# Fitting a minibinder to an aromatic surface

How does a small helical protein grip a patch rich in aromatic rings and bordered by positive charges? The rings offer broad nonpolar surfaces but few hydrogen bonds, while the arginine and lysine at the rim need polar partners or water. This is the problem posed by the target, a DUF2628 domain-containing protein from Paraburkholderia.

Target sequence: MDAITTSEDRYRAVMNSPETRPKWRERFAFFEANGPLTSPKAREAFKALPRGKQRLINMSWLGFFFGPFYFLSLGMWRRAVTLWGIMLASIVIEMLFEATTGIDIPSYVDWGINGGLGVLYAMSVNYSYYLKEIKGDNGWHPFKGLRWR

Starting minibinder, 74 residues: SAEEMLEVAAAFPAFLFESSLKEAIKFVKGAAEVNDTDDPEEAREVMNELYDDYPEMKDELTRFFKFMKELDNQ

This is the structural model for those sequences.
């Protein structure tokens, strides 16, 4: 019973499923073999890849454009809530700064913040989904692939 | 271009936050399916369904898919 629910059994089931899209199959295979991109092993394997494969593994443009909604669409609602909370916090901090100082924050700062958050979403979603589908970790922490542990 | 990418990136959050959660998920799943489908004819069918469901977002989706195709060609 326990062997059927192990990470290795989940990996085999997902990789053998015809429902698994080719791009996700490549991402899962990379992370299963090498771990997160923050690990030395994964970084060495990553550097050996062609540029197209590097972009496929490292980020998701769907994550960039759709942000926490993309996390939600993949079934990562807890991570999506965390990311919306961070977005809301940035808005509240901006509002409090303007209210307490009387200084209006320029619109290019808003674009910089939103662009930075977009990159954060784009770089976080791939490993997060691997953790959800393969490791059974559908938790609140969206940045596990961005940390060195 | 960077300016065009930012305009497209700005349009989606406004639409998604104005939509119900159910509609937002449906929209994002549709866009992801178009992007993730390898067979061009199948992808076109999914794209046409998405355009029919969200005609108000047609211009934004068109720019998005054009941008995504350009990225895939790099």
């Amino acid at each position: 019973m326990d062997a059927i629910t192990t990470s290795e059994d989940r990996y085999r089931a997902v990789m053998n499923s015809p429902e698994t899209r080719p791009k996700w199959r490549e991402r899962f295979a990379f992370f299963e073999a090498n771990g997160p991109l923050t690990s030395p092993k994964a970084r060495e394997a990553f550097k050996a890849l062609p540029r197209g494969k590097q972009r496929l593994i490292n980020m998701s443009w769907l994550g960039f454009f759709f942000g926490p909604f993309y996390f939600l669409s993949l079934g990562m609602w807890r991570r999506a809530v965390t990311l919306w909370g961070i977005m809301l916090a940035s808005i509240v901090i901006e509002m409090l700064f303007e209210a307490t100082t009387g200084i209006d924050i320029p619109s290019y700062v808003d674009w910089g913040i939103n662009g930075g958050l977009g990159v954060l979403y784009a770089m976080s979603v791939n490993y997060s989904y691997y953790l959800k589908e393969i490791k059974g970790d559908n938790g609140w922490h969206p940045f596990k692939g961005l940390r060195w542990r | 271009s960077a300016e065009e990418m930012l305009e497209v990136a700005a349009a989606f959050p406004a639409f998604l936050f104005e939509s119900s959660l159910k509609e937002a998920i449906k929209f994002v799943k549709g866009a992801a399916e178009v992007n993730d489908t390898d067979d061009p004819e199948e992808a076109r069918e999914v794209m046409n369904e998405l355009y029919d469901d969200y005609p108000e977002m047609k211009d934004e989706l068109t720019r998005f898919f054009k941008f995504m195709k350009e990225l895939d060609n790099q």

Every structure and every effect on binding described here is computed, not measured. Each step mutates the best design so far, called the reference, and is judged against it. Mutated positions always belong to the binder.

## The periphery and the aromatic center

Step 1. What happens with M to R at position 47 and D to E at position 72?

Result: The pair is superior by the score and becomes the reference. Position 47, in helix 3, has no lasting contact with the target before or after. In helix 4, D72 grazes target K23, whereas E72 finds no steady partner. Binder M68 gains packing on target F65, but the contacts do not clearly explain the improvement.

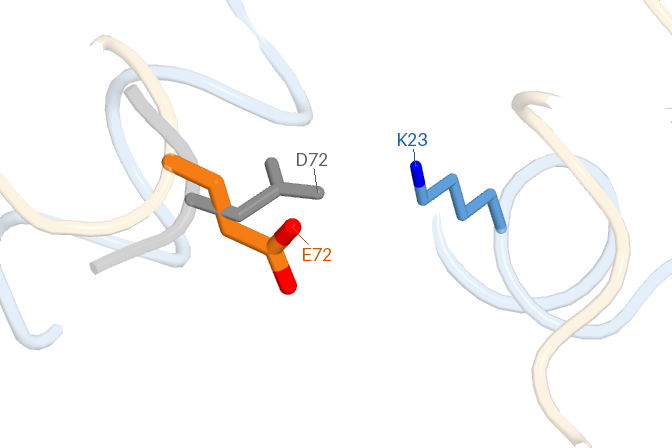
D to E at position 72 near target K23, with the old side chain gray, the new one orange and target residues blue. Dashes in these pictures mark polar contacts in a single prediction; the text counts only contacts that most of the models share.

Step 2. How does F to M at position 12, in helix 1, fare?

Result: The mutant is predicted to bind more weakly, so F12 stays. Both side chains rest on target F66, and binder L16 and M68 even gain contacts. A flexible methionine may be a poor substitute for one ring lying against another.

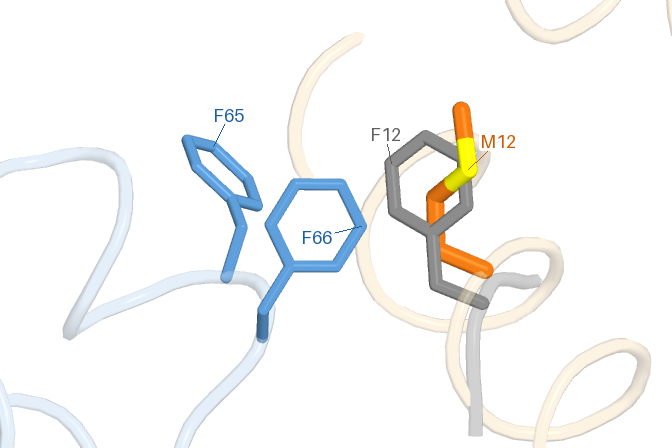
F to M at position 12, beside target F65 and F66.

Step 3. What about V to I at position 28 with Q to I at position 74?

Result: These mutations are expected to hurt greatly and are dropped. In helix 2, I28 meets the same target residues as valine: F66, F69, Y70 and S73. The terminal residue 74 keeps its backbone hydrogen bond to target R55. An extra carbon may crowd the enclosed position 28, though neither mutation is tested alone.

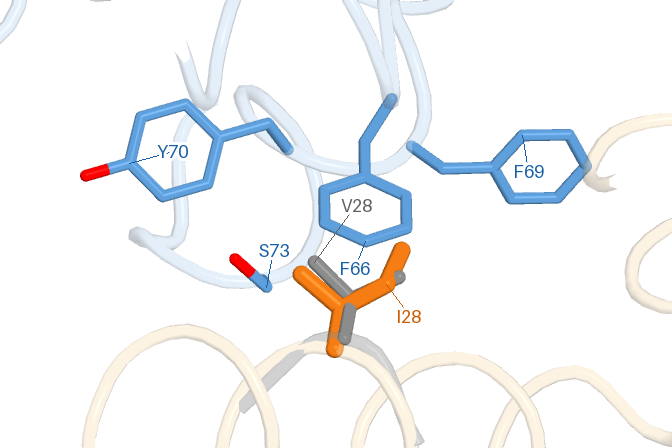
V to I at position 28, among target F66, F69, Y70 and S73.

Step 4. And if V to I at position 28 comes with L to A at position 16?

Result: By the model, this design is far less likely to bind, and the reference stands. I28 again keeps valine's partners. In helix 1, A16 touches target F69 as leucine does, but binder F17 and A24 lose that ring while binder L21 gains it. Two setbacks sharing I28 cast suspicion on it, although shrinking L16 could also unsettle the packing.

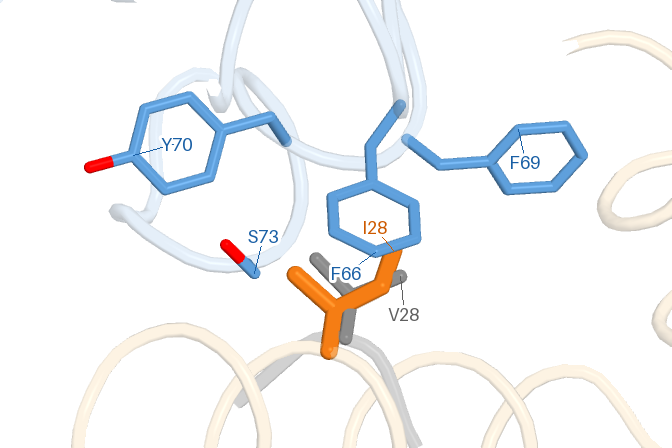
V to I at position 28 in this pairing, with target F66, F69, Y70 and S73.

## Helix 4 and the charged rim

Step 5. What follows from F to M at position 64, in helix 4?

Result: Tighter binding is predicted, and M64 joins the reference. The binder's phenylalanine lies against target L62, F65 and F66, and methionine keeps the two rings. Binder F12 gains target F65, while target L62 trades binder A32 for M68. Flexibility may let the neighbors settle better here, even though the same swap is unfavorable at position 12.

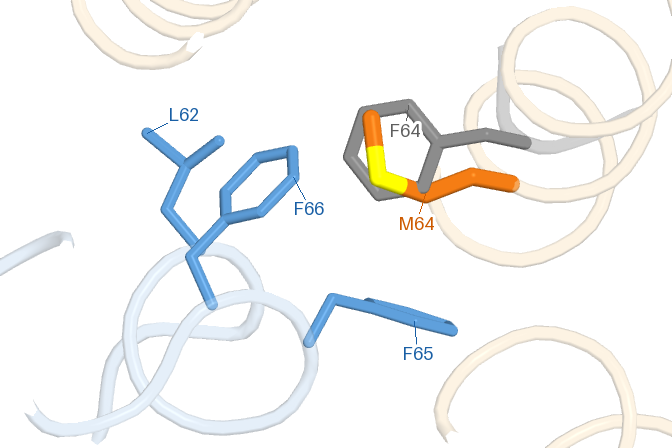
F to M at binder position 64, beside target L62, F65 and F66.

Step 6. How do N to L at position 35 and E to I at position 72 compare?

Result: The pair is far inferior by the score and is discarded. L35, in helix 2, preserves asparagine's backbone hydrogen bond to target K23 and its packing on target L62. In the current reference, E72 has acquired a salt bridge to target K23 and a backbone hydrogen bond to target R55, whereas I72 merely brushes R55. Binder M68 also loses target L62. Removing polar partners from a charged rim is a plausible cause.

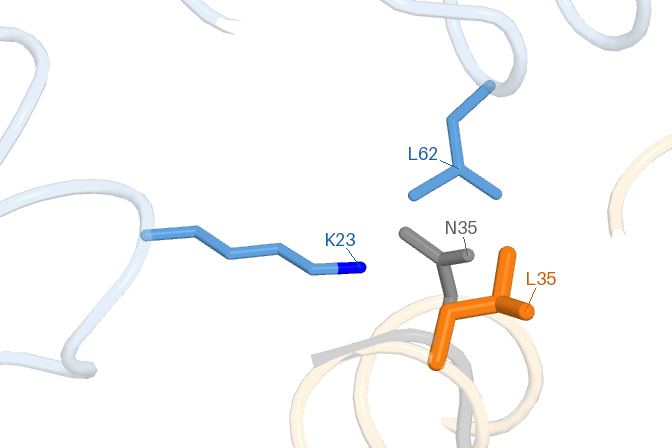
N to L at position 35, with target K23 and L62.

## Helix 1 along the rings

Step 7. What does A to I at position 9 do?

Result: It is expected to help, and the mutant becomes the reference. Alanine reaches only target F65, while isoleucine spans target F64 and F65. Binder M5 gives up target F64, and binder F67 gains target W61. The larger side chain probably covers the rings more fully.

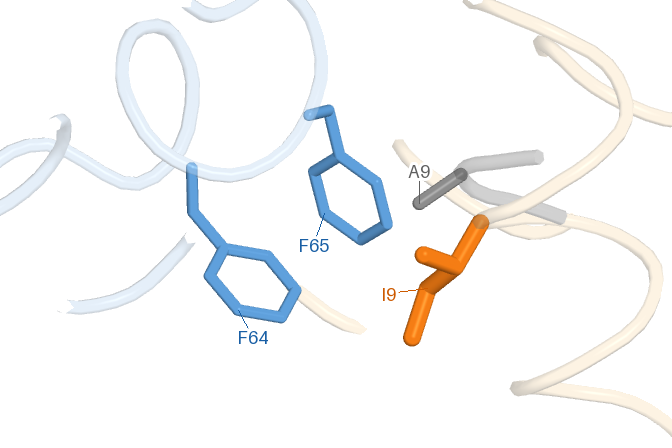
A to I at position 9, beside target F64 and F65.

Step 8. What comes of L to Q at position 6 with L to A at position 16?

Result: Much weaker binding is predicted, so both leucines remain. Q6 retains the contact with target W111, and A16 that with target F69. Around them, binder F17 loses target F69 and W84, and binder F12 shifts from target F65 to F69. Both designs containing A16 separate binder F17 from target F69, suggesting that leucine supports this cluster. A polar glutamine against tryptophan may add to the cost.

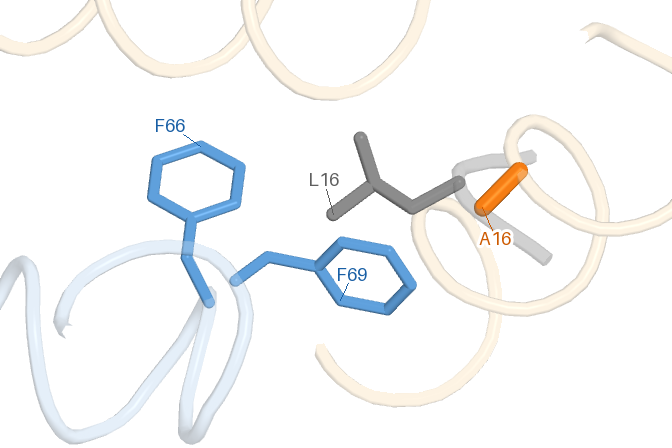
L to A at position 16, near target F66 and F69.

Step 9. How does the design respond to I to A at position 9 with P to H at position 13?

Result: It is more likely to bind, by the model, and takes over as the reference. A9 falls back to touching only target F65, and binder M5 and L6 pick up target F64. Proline has no steady target contact, but H13 lies against target F66 and F69. Because alanine is restored, this design differs from the step 5 reference only by H13, which therefore earns the credit over that design. Its ring may fill a gap, and removing proline may also steady the helix.

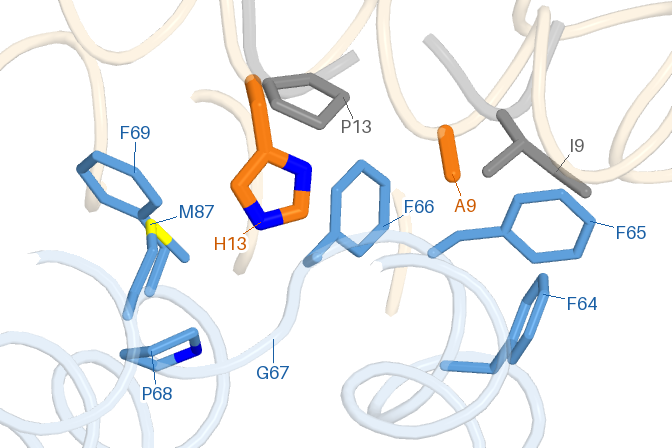
P to H at position 13 and I to A at position 9, with target residues including F64, F65, F66 and F69.

## The ends of helices 2 and 4

Step 10. What is the effect of D to W at position 36, in helix 2?

Result: The two designs are about level by the score, so D36 stays. Aspartate rests on target R21 and makes a backbone hydrogen bond to it. Tryptophan loses that bond but touches target R21, W24, L62, Y70 and L74, with a hydrogen bond to Y70. A wider footprint does not guarantee a better prediction.

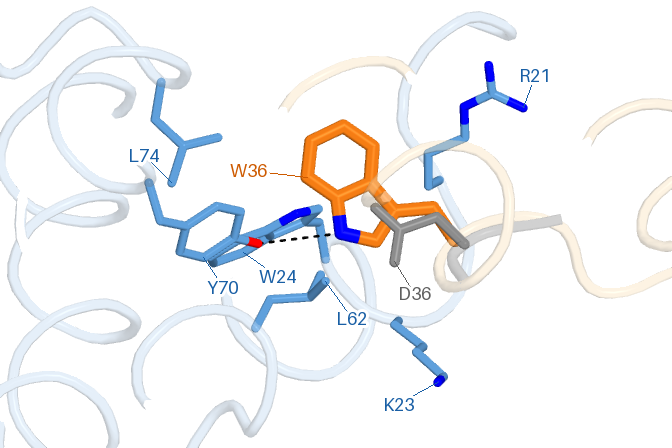
D to W at position 36, among target R21, K23, W24, L62, Y70 and L74.

Step 11. What about L to G at position 71, in helix 4?

Result: Predicted binding is essentially unchanged, and the reference keeps leucine. Glycine gives up the packing on target W61 but retains the backbone hydrogen bond to target R55. The side chain here appears to contribute little.

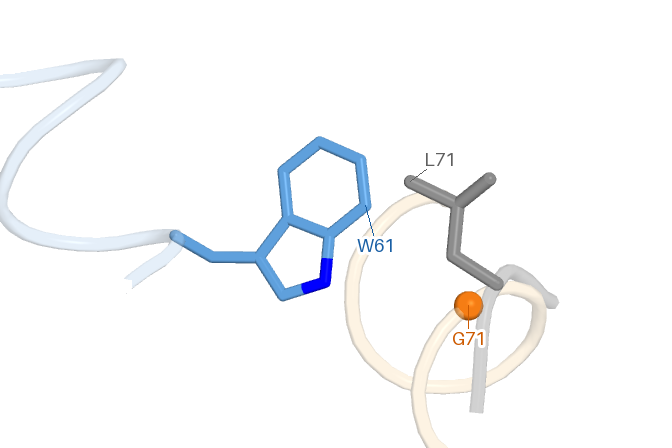
L to G at position 71, beside target W61.

Step 12. Further up that helix, how do M to S at position 64 and F to D at position 67 fare?

Result: Together they are expected neither to help nor to hurt, and they are not adopted. S64 keeps target F65 but loses F66, while D67 touches target F65 as phenylalanine does. New contacts elsewhere may compensate: binder A32 meets target L62, binder M68 meets target F65, and binder D36 forms a salt bridge with target K23.

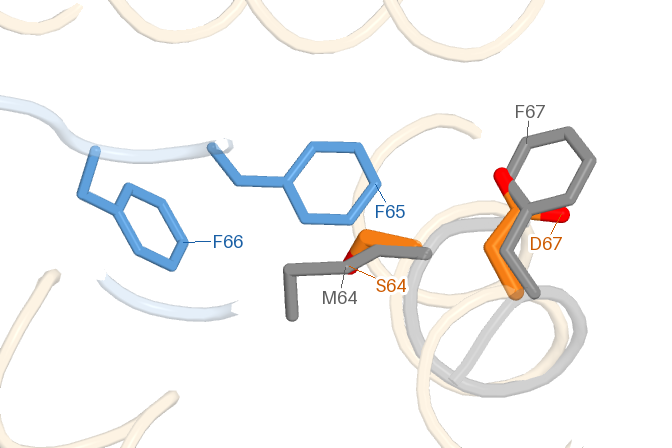
M to S at position 64 and F to D at position 67, near target F65 and F66.

## Beside the target's tryptophans

Step 13. What happens with L to F at position 6 and F to W at position 27?

Result: The design is predicted to bind far more weakly and is set aside. F6, in helix 1, keeps leucine's contacts with target F64, W111 and G115, and position 27, in helix 2, stays on target F66. The unchanged partners do not explain the loss, but one or both larger side chains may fit poorly.

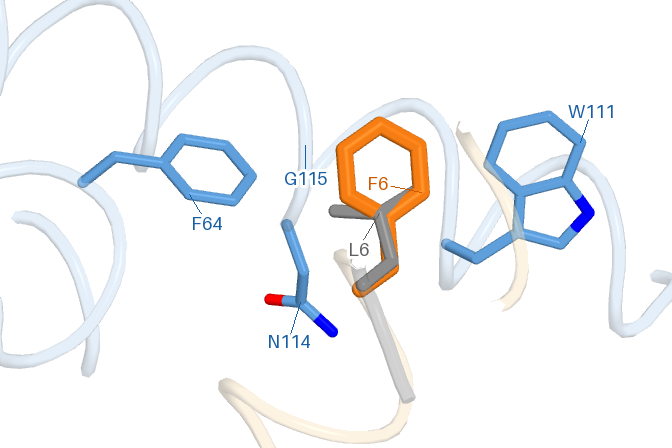
L to F at position 6, with target F64, W111, N114 and G115.

Step 14. What does F to Y at position 17, in helix 1, change?

Result: By the model, binding is about as likely as before, so F17 remains. Phenylalanine sits against target F69, W84 and M87. Tyrosine keeps F69 and exchanges the other packing for a hydrogen bond to W84, perhaps an even trade.

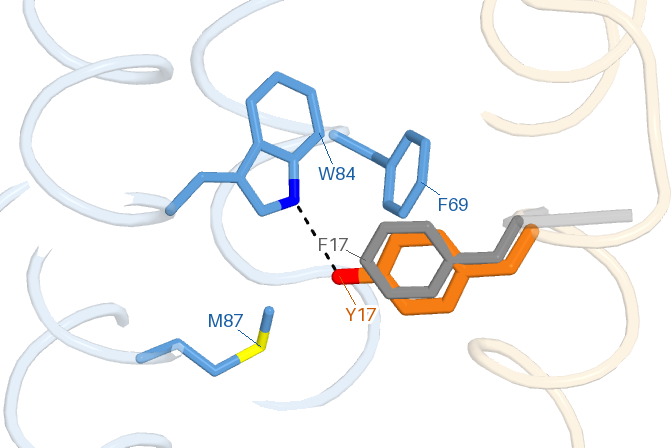
F to Y at position 17, beside target F69, W84 and M87.

## The polar edge of helix 2 and its loop

Step 15. How do K to R at position 29 and N to D at position 35 compare?

Result: The pair roughly ties with the reference by the score and is not carried forward. R29 keeps lysine's contact with target S73 and adds a hydrogen bond to its backbone. D35 stays on target L62 and replaces asparagine's hydrogen bonds to target K23 with a salt bridge. Binder E72 loses its own bridge to that lysine, so the gain and loss may cancel.

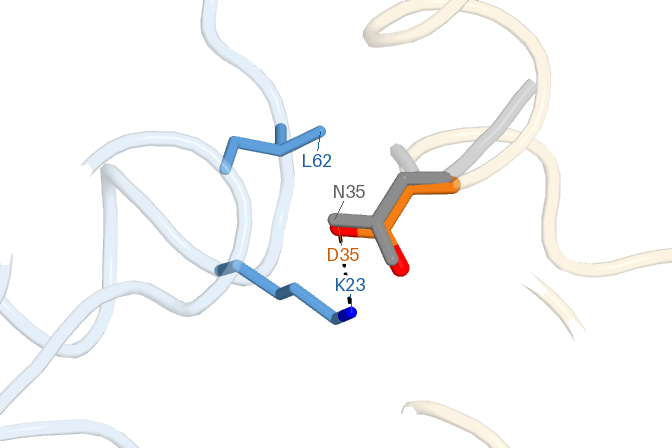
N to D at position 35, with target K23 and L62.

Step 16. What follows from T to S at position 37, in the loop?

Result: No real change in binding is expected, and T37 stays. Threonine hydrogen-bonds to target R21, whereas serine only skims it. A new salt bridge from binder E42 to that arginine may make up the difference.

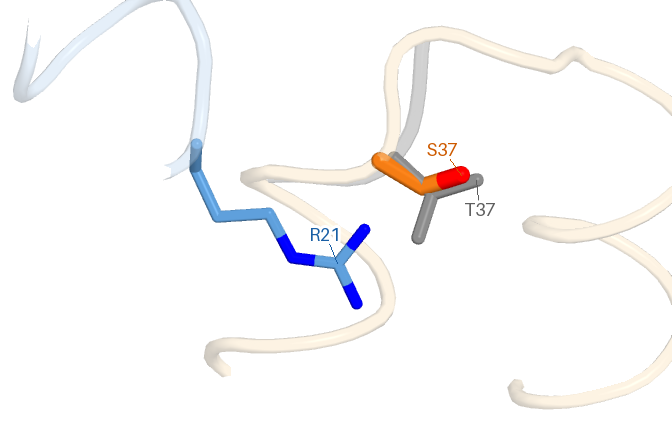
T to S at position 37, near target R21.

## The whole interface

The best design is the reference from step 9. It carries P to H at position 13, M to R at position 47, F to M at position 64 and D to E at position 72. It is far superior to the start by the score, and its interface is predicted with confidence.

Final sequence: SAEEMLEVAAAFHAFLFESSLKEAIKFVKGAAEVNDTDDPEEAREVRNELYDDYPEMKDELTRMFKFMKELENQ

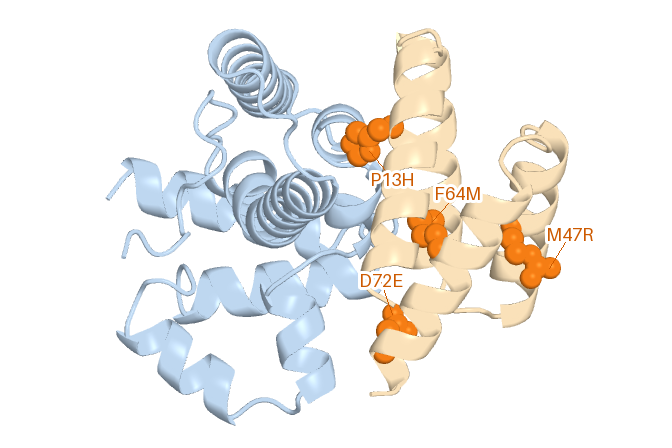
The final complex, with the target pale blue, the binder pale orange and side chains that differ from the start as orange spheres.

The predictions favor a closely fitted, mostly nonpolar face over target F64, F65, F66 and F69. On the binder, that means rings at positions 12, 13 and 17, with leucine at 6 and 16, phenylalanine at 27 and a compact valine at 28, although the evidence for those last four comes from paired mutations. Methionine is preferred to phenylalanine at binder position 64, yet helix 4 tolerates smaller side chains at 64 and 67 together, and at 71.

At the rim, the predictions favor polar or acidic residues at binder positions 35 and 72, within reach of target K23 and R55, while positions 36 and 37, near target R21, are more forgiving. They argue against making 35 and 72 both hydrophobic, and against combinations that shorten binder L16 or add bulk at positions 6, 27 and 28.